A binder for this site on the DUF1236 domain-containing protein from Microvirga had to make close contact with a largely polar surface: a short helix bearing both acidic and basic side chains, with acidic residues nearby. Such groups are comfortable in water, so covering them costs energy unless they find suitable partners. None of the designs was made or assayed, and all structures and binding effects were predictions.

Target sequence: MKATMLAAATAVGLMAAVPAGAQTSVTTTTTETTGSITIAPEKRTVIRQRLSTAKPVTVKENVTVGWTVPETVELQTVPDTIVSDIPSVKGYSYFVYNDDVVLVDPKTRKVVTIVE

Starting minibinder, 73 residues: NPLEMMMIIIIRRLIRIVRRMEIIITDIIMRRRRENEGRNNEEDERIERRLIMILEILMEIERILKRILRYLQ

A model of the two together, with the target as the first chain:
Amino acid sequence: MKATMLAAATAVGLMAAVPAGAQTSVTTTTTETTGSITIAPEKRTVIRQRLSTAKPVTVKENVTVGWTVPETVELQTVPDTIVSDIPSVKGYSYFVYNDDVVLVDPKTRKVVTIVE
Amino acid sequence: NPLEMMMIIIIRRLIRIVRRMEIIITDIIMRRRRENEGRNNEEDERIERRLIMILEILMEIERILKRILRYLQ
């Protein structure tokens, strides 16, 4: 059991080993095996401000990370103007749900993050 | 119920105020990044970390308000 905690500490140590990365605000696009992405707070605000005006989608299911979006939901591609500011969202699509911007991997149609 | 409706209106207004603060803080962060591009010093980094912390606090307040609003509706 304690050896498992050491492995977790090693992963955290990798993030700490990049202290100079404080000046590279977009280099830490961490892609986990969970099929989700992490977006910095100030970038989440930009996404919400620019994309939340799209026509909202109504679904009966609970929208969560990892949920497979039904083909009845029309996805819109993240514009290149946003990708230039936020490279981590390159290639993703989105829809608006309950005033949230839901980012979706168009190849799998799985939700990768929800910007509230 | 008039009381419940008044509470909903107040909470929606508070959410709107908090969202406006988030936009203002974000704009400050992004403008400072453009002005400081390529030339970061320790003072500018400290200021940015404080701005990001303020933004995170505002987002947490918004999440709480949205939870309360959802409960009332």

The binder initially met the target with two helices. On helix 1, E22 formed a salt bridge with target R48, I23 lay against target Q49, and T26, M30 and R33 gathered around target E42. On helix 2, L55, E56 and M59 touched target P41, while K66 paired with target D100. Each mutant of the binder was compared with the working design, meaning the best one up to that point.

The mutant combining E22→L, I23→L and T26→S ranked worse and could not be placed reliably on the target. Leucine at 22 could not keep the salt bridge to target R48, and serine retained the hydroxyl of T26 but lacked its methyl group for packing against target E42 and T45. Either loss, or the reshaped side chain beside target Q49, could have been responsible.

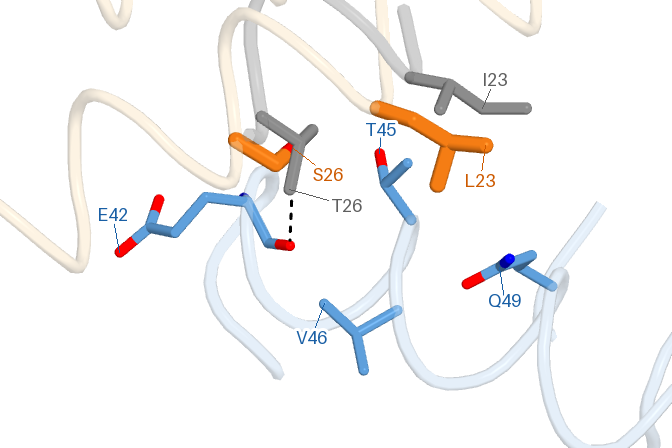
Binder edits T26→S and I23→L, with old side chains in gray, new ones in orange, and target E42, T45, V46 and Q49 in blue. In every panel, a dashed line is a polar contact in that particular model; a bond that most other predictions lack is treated as absent in the text.

With I23→H and T26→Y, the modelled interface deteriorated sharply. Rings replaced two compact helix 1 side chains that had rested on target Q49, E42 and T45. Crowding was a plausible cause, although no dependable pose emerged to show it.

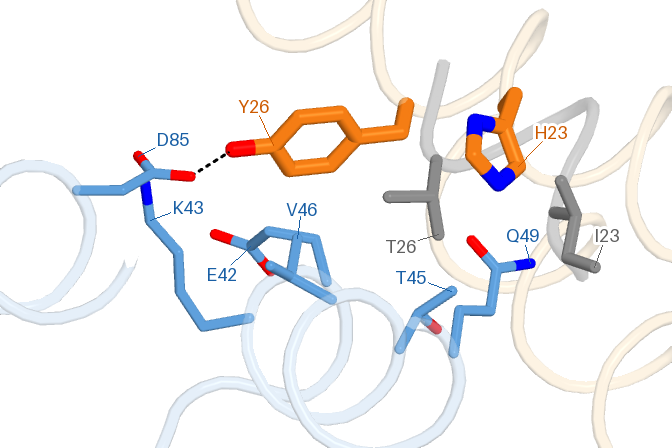
T26→Y and I23→H with target E42, T45, V46 and Q49.

T26→N alone ranked far worse, leaving the binder's placement uncertain. Threonine had both packed against the target helix and hydrogen-bonded to target T45. Asparagine can also form hydrogen bonds, so the result suggested that polarity was insufficient here without threonine's short, branched shape.

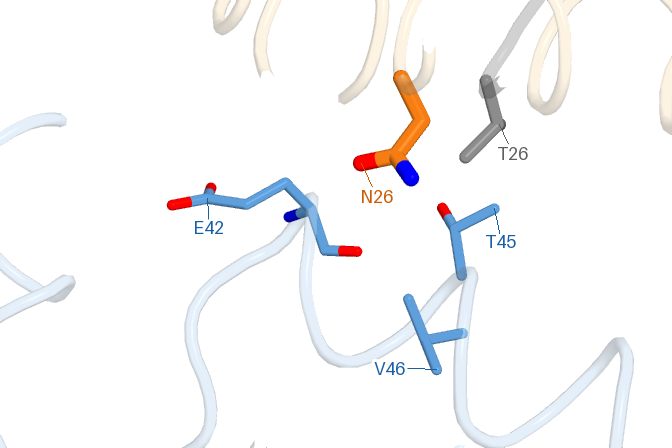
T26→N beside target E42, T45 and V46.

E45→D and M59→R, both on helix 2, left the ranking about the same and were not kept. Binder position 45 had no lasting target contact with either acid. Arginine at 59 gave up methionine's packing on target P41 and hydrogen-bonded to the backbone of target E116, but brought positive charge near target R44 and R48. Gain and cost may have cancelled.

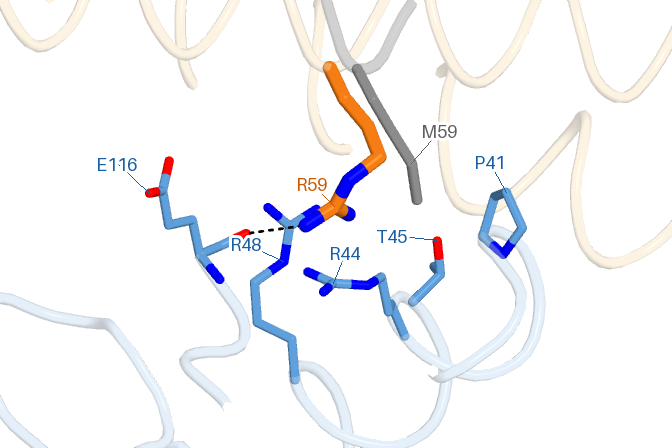
M59→R among target P41, R44, R48 and E116.

Pairing I23→Y with T26→K was expected to hurt binding greatly. The model found no convincing arrangement to replace the old contacts with target Q49, E42 and T45. Lysine might in principle have paired with target E42, but any such attraction apparently failed to offset the other changes.

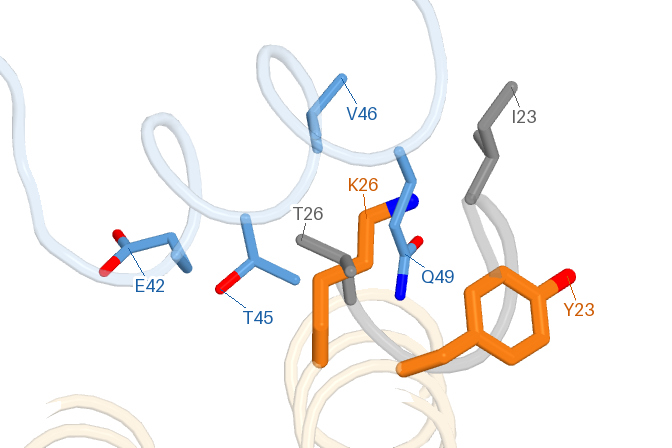
T26→K and I23→Y with target E42, T45, V46 and Q49.

The helix 2 mutant with L55→F and R63→Q ranked far worse and had no trustworthy pose. L55 had nestled against target P41 and E42, whereas R63 had only grazed target E116. That made the bulkier ring at 55 the likelier culprit, though neither edit was tried alone.

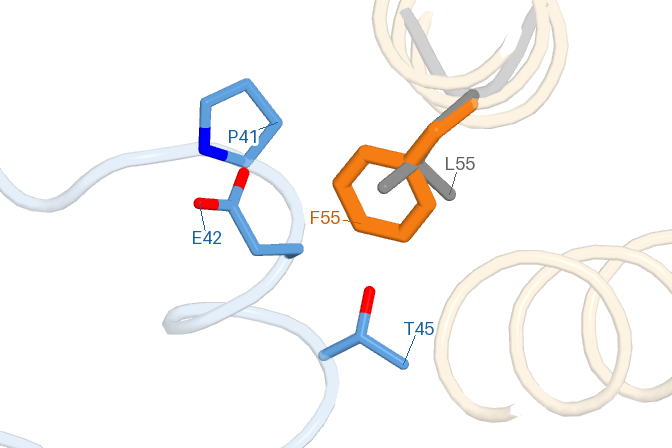
L55→F, laid onto the earlier design's pose, with target P41, E42 and T45.

E22→Q, M30→Q and R33→E together made the modelled interface deteriorate severely, with no reliable placement. These helix 1 edits removed the charge that had paired with target R48, made a contact with target E42 and K43 more polar, and turned the basic partner of target E42 into an acid. Lost charge complementarity probably contributed.

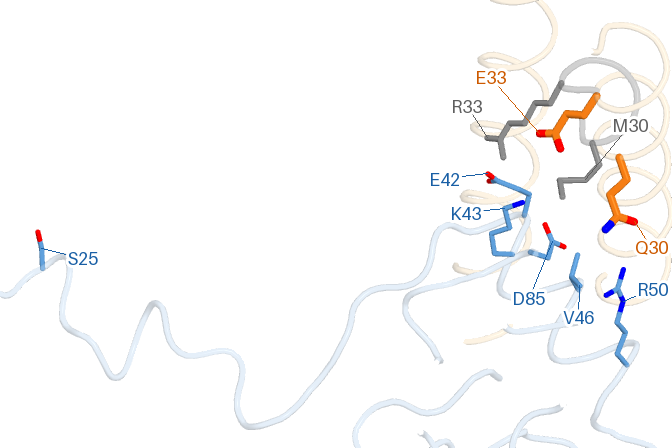
R33→E and M30→Q with target E42, K43 and V46.

I23→D with M30→F ranked better, and both entered the working design. Aspartate still lay against target Q49, as isoleucine had, but added a hydrogen bond to it and a salt bridge to target R48. Farther along helix 1, phenylalanine kept the contact with target E42 and exchanged target K43 for V46, a natural nonpolar partner for a ring. Binder R33 was no longer close to the like charge of target K43, and binder E62 lost its bridge to target R48. Both edits made chemical sense, but their shares were not separated.

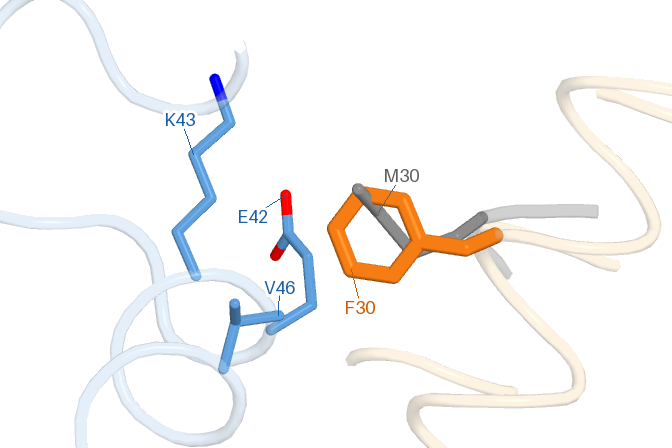
M30→F beside target E42, K43 and V46.

The small helix 2 edit I52→V was expected to hurt. Both side chains merely brushed target P41 and E42, so the contacts did not explain the decline.

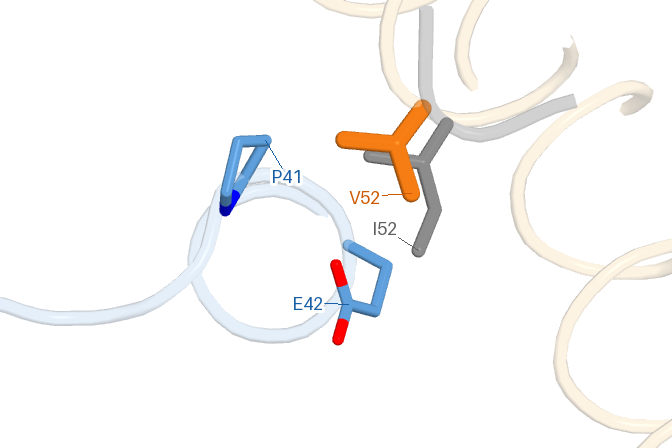
I52→V near target P41 and E42.

A mutant carrying D23→P and K66→R ranked far worse. Proline touched target T45 but lost aspartate's bonds to target R48 and Q49, and its lack of a backbone NH may have disturbed helix 1. Arginine at 66 preserved the salt bridge to target D100, which pointed suspicion toward the proline. Binder E62 regained its bridge to target R48 without rescuing the design.

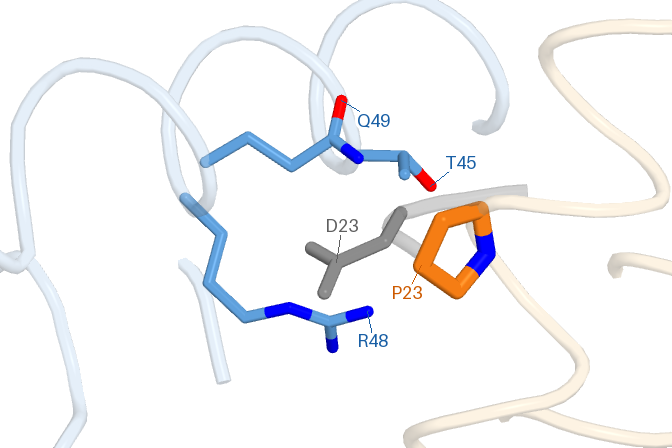
D23→P with target T45, R48 and Q49.

After F30→M and E56→W, the modelled interface deteriorated. Methionine returned from target V46 to K43, and position 56 left target P41 for target V18 as the binder shifted. Binder R19 gained a salt bridge to target D100, but binder R33 again sat near target K43. Either the lost ring or the bulky new one could have caused the decline.

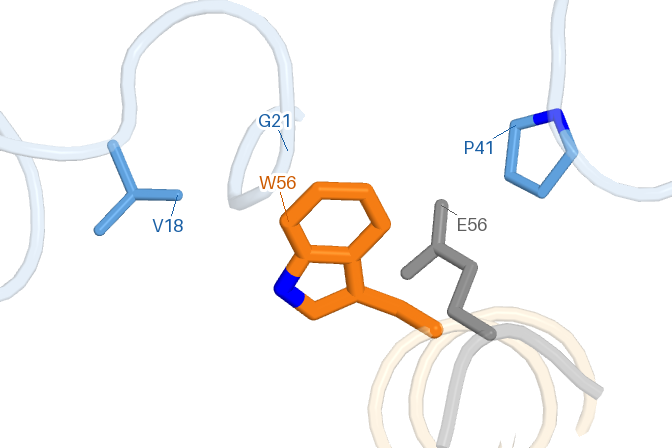
E56→W with target V18, G21 and P41.

R19→Y improved the modelled interface and was carried forward. This helix 1 arginine had pressed against target R48, putting two positive charges together. Tyrosine kept the packing without the charge. Relief of repulsion was the simplest explanation, and an aromatic ring is also a good neighbour for arginine's flat, charged end.

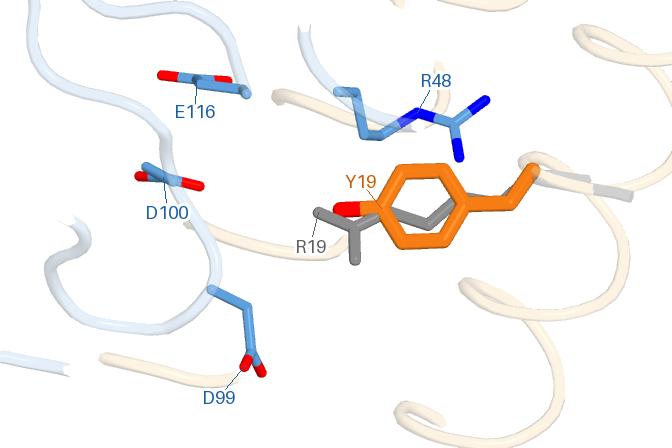
R19→Y with target R48, D99, D100 and E116.

The helix 2 combination of I52→V, E56→A and E62→T ranked far better and became the working design. Valine now settled against target P41, while alanine kept only a trace of glutamate's contact there. Threonine at 62 made no lasting contact but removed an acid from beside target E116. Elsewhere, binder Y19 reached target E116, and binder M59 gained packing on target R44 and T45. Since I52→V alone had ranked worse, the benefit seemed to depend on one or both of the other edits, perhaps through less repulsion and a closer fit.

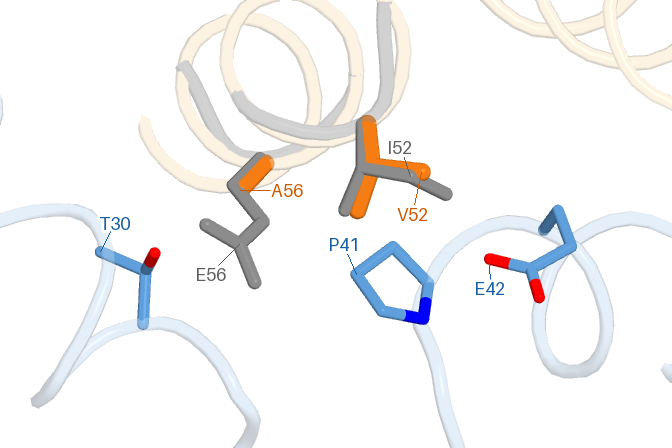
I52→V and E56→A, with the old binder laid onto the new pose, near target P41 and E42.

Together, I29→W, V52→K and E60→S were expected to hurt badly. Tryptophan touched target E42 as isoleucine had, and position 60 stayed out of steady contact. Lysine abandoned target P41 to pair with target E42, the binder moved, and binder R33 lost its packing and salt bridge with that same glutamate. The new ion pair thus appeared to come at the expense of an existing one.

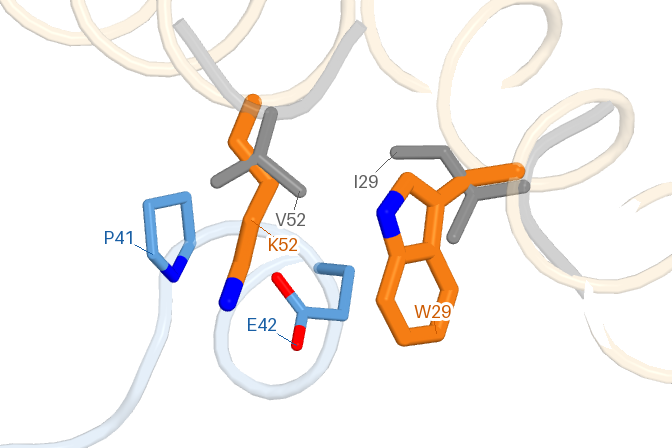
V52→K and I29→W beside target P41 and E42.

D23→Y on its own ranked far worse. Tyrosine lay against target T45 and Q49 and hydrogen-bonded to target R48, but aspartate's salt bridge and its hydrogen bond to target Q49 were gone. In the altered pose, binder Y19 lost target E116, while binder K66 and R70 bonded to the target backbone at D99 and N98. These additions apparently could not replace a short, well-placed acid.

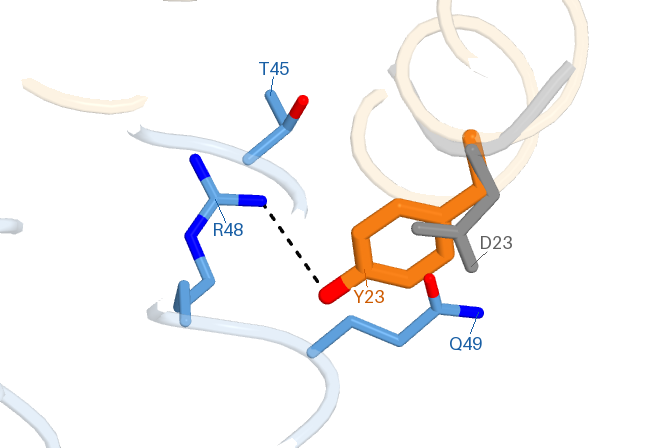
D23→Y, with the old binder laid onto the new pose, near target T45, R48 and Q49.

With M59→Q the ranking was essentially unchanged, so methionine stayed. Glutamine still touched target P41 and traded packing on target R44 and T45 for hydrogen bonds to T45 and the backbone of P41. Binder R63 also came near the like charge of target R44. Polar bonds seemed roughly able to stand in for packing here.

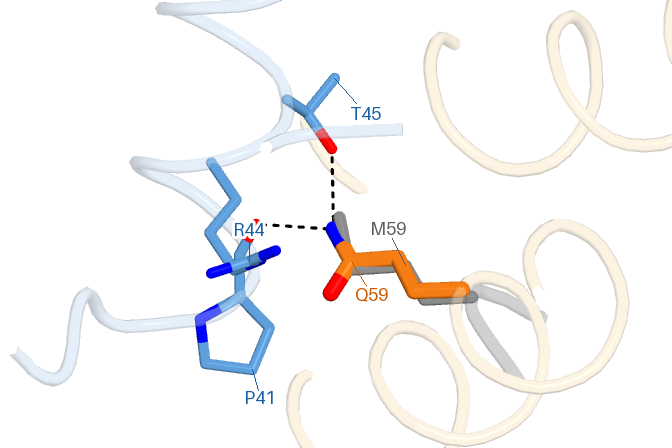
M59→Q with target P41, R44 and T45.

The modelled interface deteriorated greatly with Y19→T, D23→R and A56→I. Threonine hardly reached target R48, where tyrosine had covered both it and target E116. Arginine at 23 touched target Q49 but could not replace the acid paired with target R48. Isoleucine added packing on target P41, yet the binder shifted and its M59 lost target T45. Stripping partners from target R48 was a likely cause.

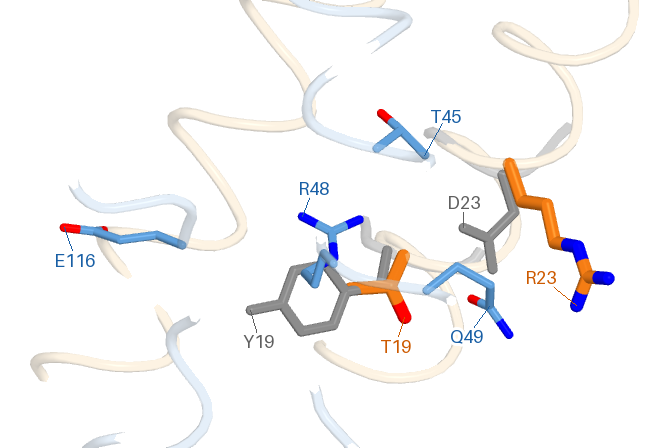
D23→R and Y19→T with target T45, R48, Q49 and E116.

T26→Y, A56→Q and E60→Q gave a mutant that ranked far worse and could not be positioned with confidence. A56 had only skimmed target P41, and E60 had no steady partner. Losing threonine's fit against target E42 and T45 was therefore the leading explanation, consistent with the earlier edits at 26.

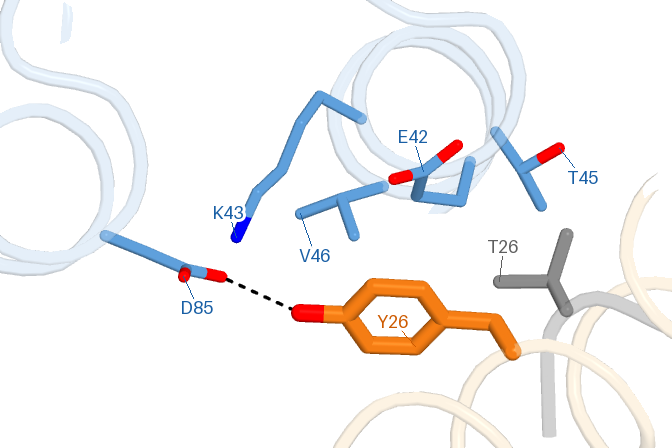
T26→Y with target E42, K43, T45 and V46.

Combining F30→K, M59→A and E60→H was expected to hurt severely. No credible pose was found, but lysine put a charge where the ring had met target E42 and V46, and alanine was probably too short to span target P41, R44 and T45. With position 60 previously out of contact, weakened packing on one or both helices seemed the likely cause.

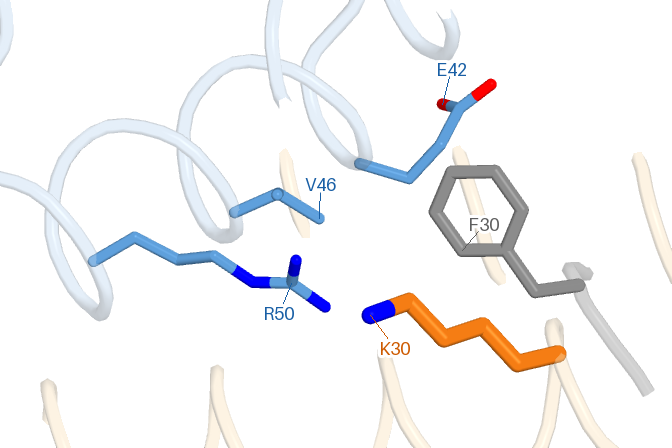
F30→K with target E42, V46 and R50.

The best design overall carried R19→Y, I23→D, M30→F, I52→V, E56→A and E62→T. It ranked far better than the start, and its interface was predicted with confidence.

Final sequence: NPLEMMMIIIIRRLIRIVYRMEDIITDIIFRRRRENEGRNNEEDERIERRLVMILAILMEITRILKRILRYLQ

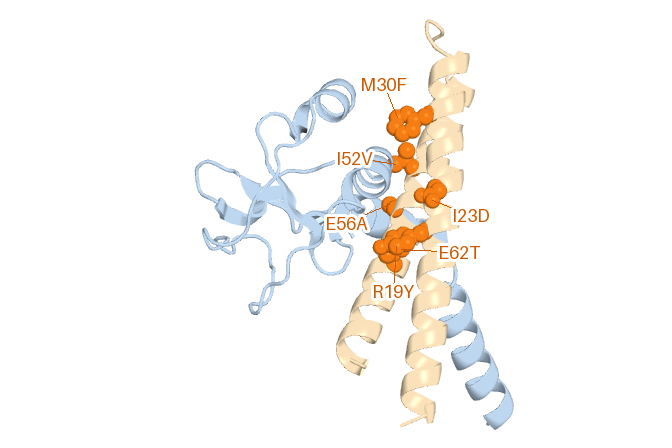
The whole final complex, with the target in pale blue, the binder in pale orange, and side chains that differ from the start as orange spheres.

On helix 1, the predictions favored surrounding target R48 with an uncharged aromatic residue at 19 and acids at 22 and 23, with D23 also bonding to target Q49. They favored threonine at 26, fitted against target E42 and T45; every mutant that replaced it ranked worse or far worse. Single edits supported Y19, D23 and T26. Evidence came only from combined edits for E22, for the ring at 30 against target V46, and for I29 and the basic R33 around target E42.

On helix 2, the predictions favored moderately sized nonpolar side chains at 52, 55 and 59 around target P41, with glutamine tolerated at 59, and the best design kept a base at 66 for target D100. Small uncharged residues at 56 and 62 were favored as a set with V52. The choices to avoid were positive charge at 19 or 23 beside target R48, proline or tyrosine at 23, any larger side chain at 26 and, more tentatively, an acid near target E116, bulky rings at 55 or 56, or a lysine competing with binder R33 for target E42.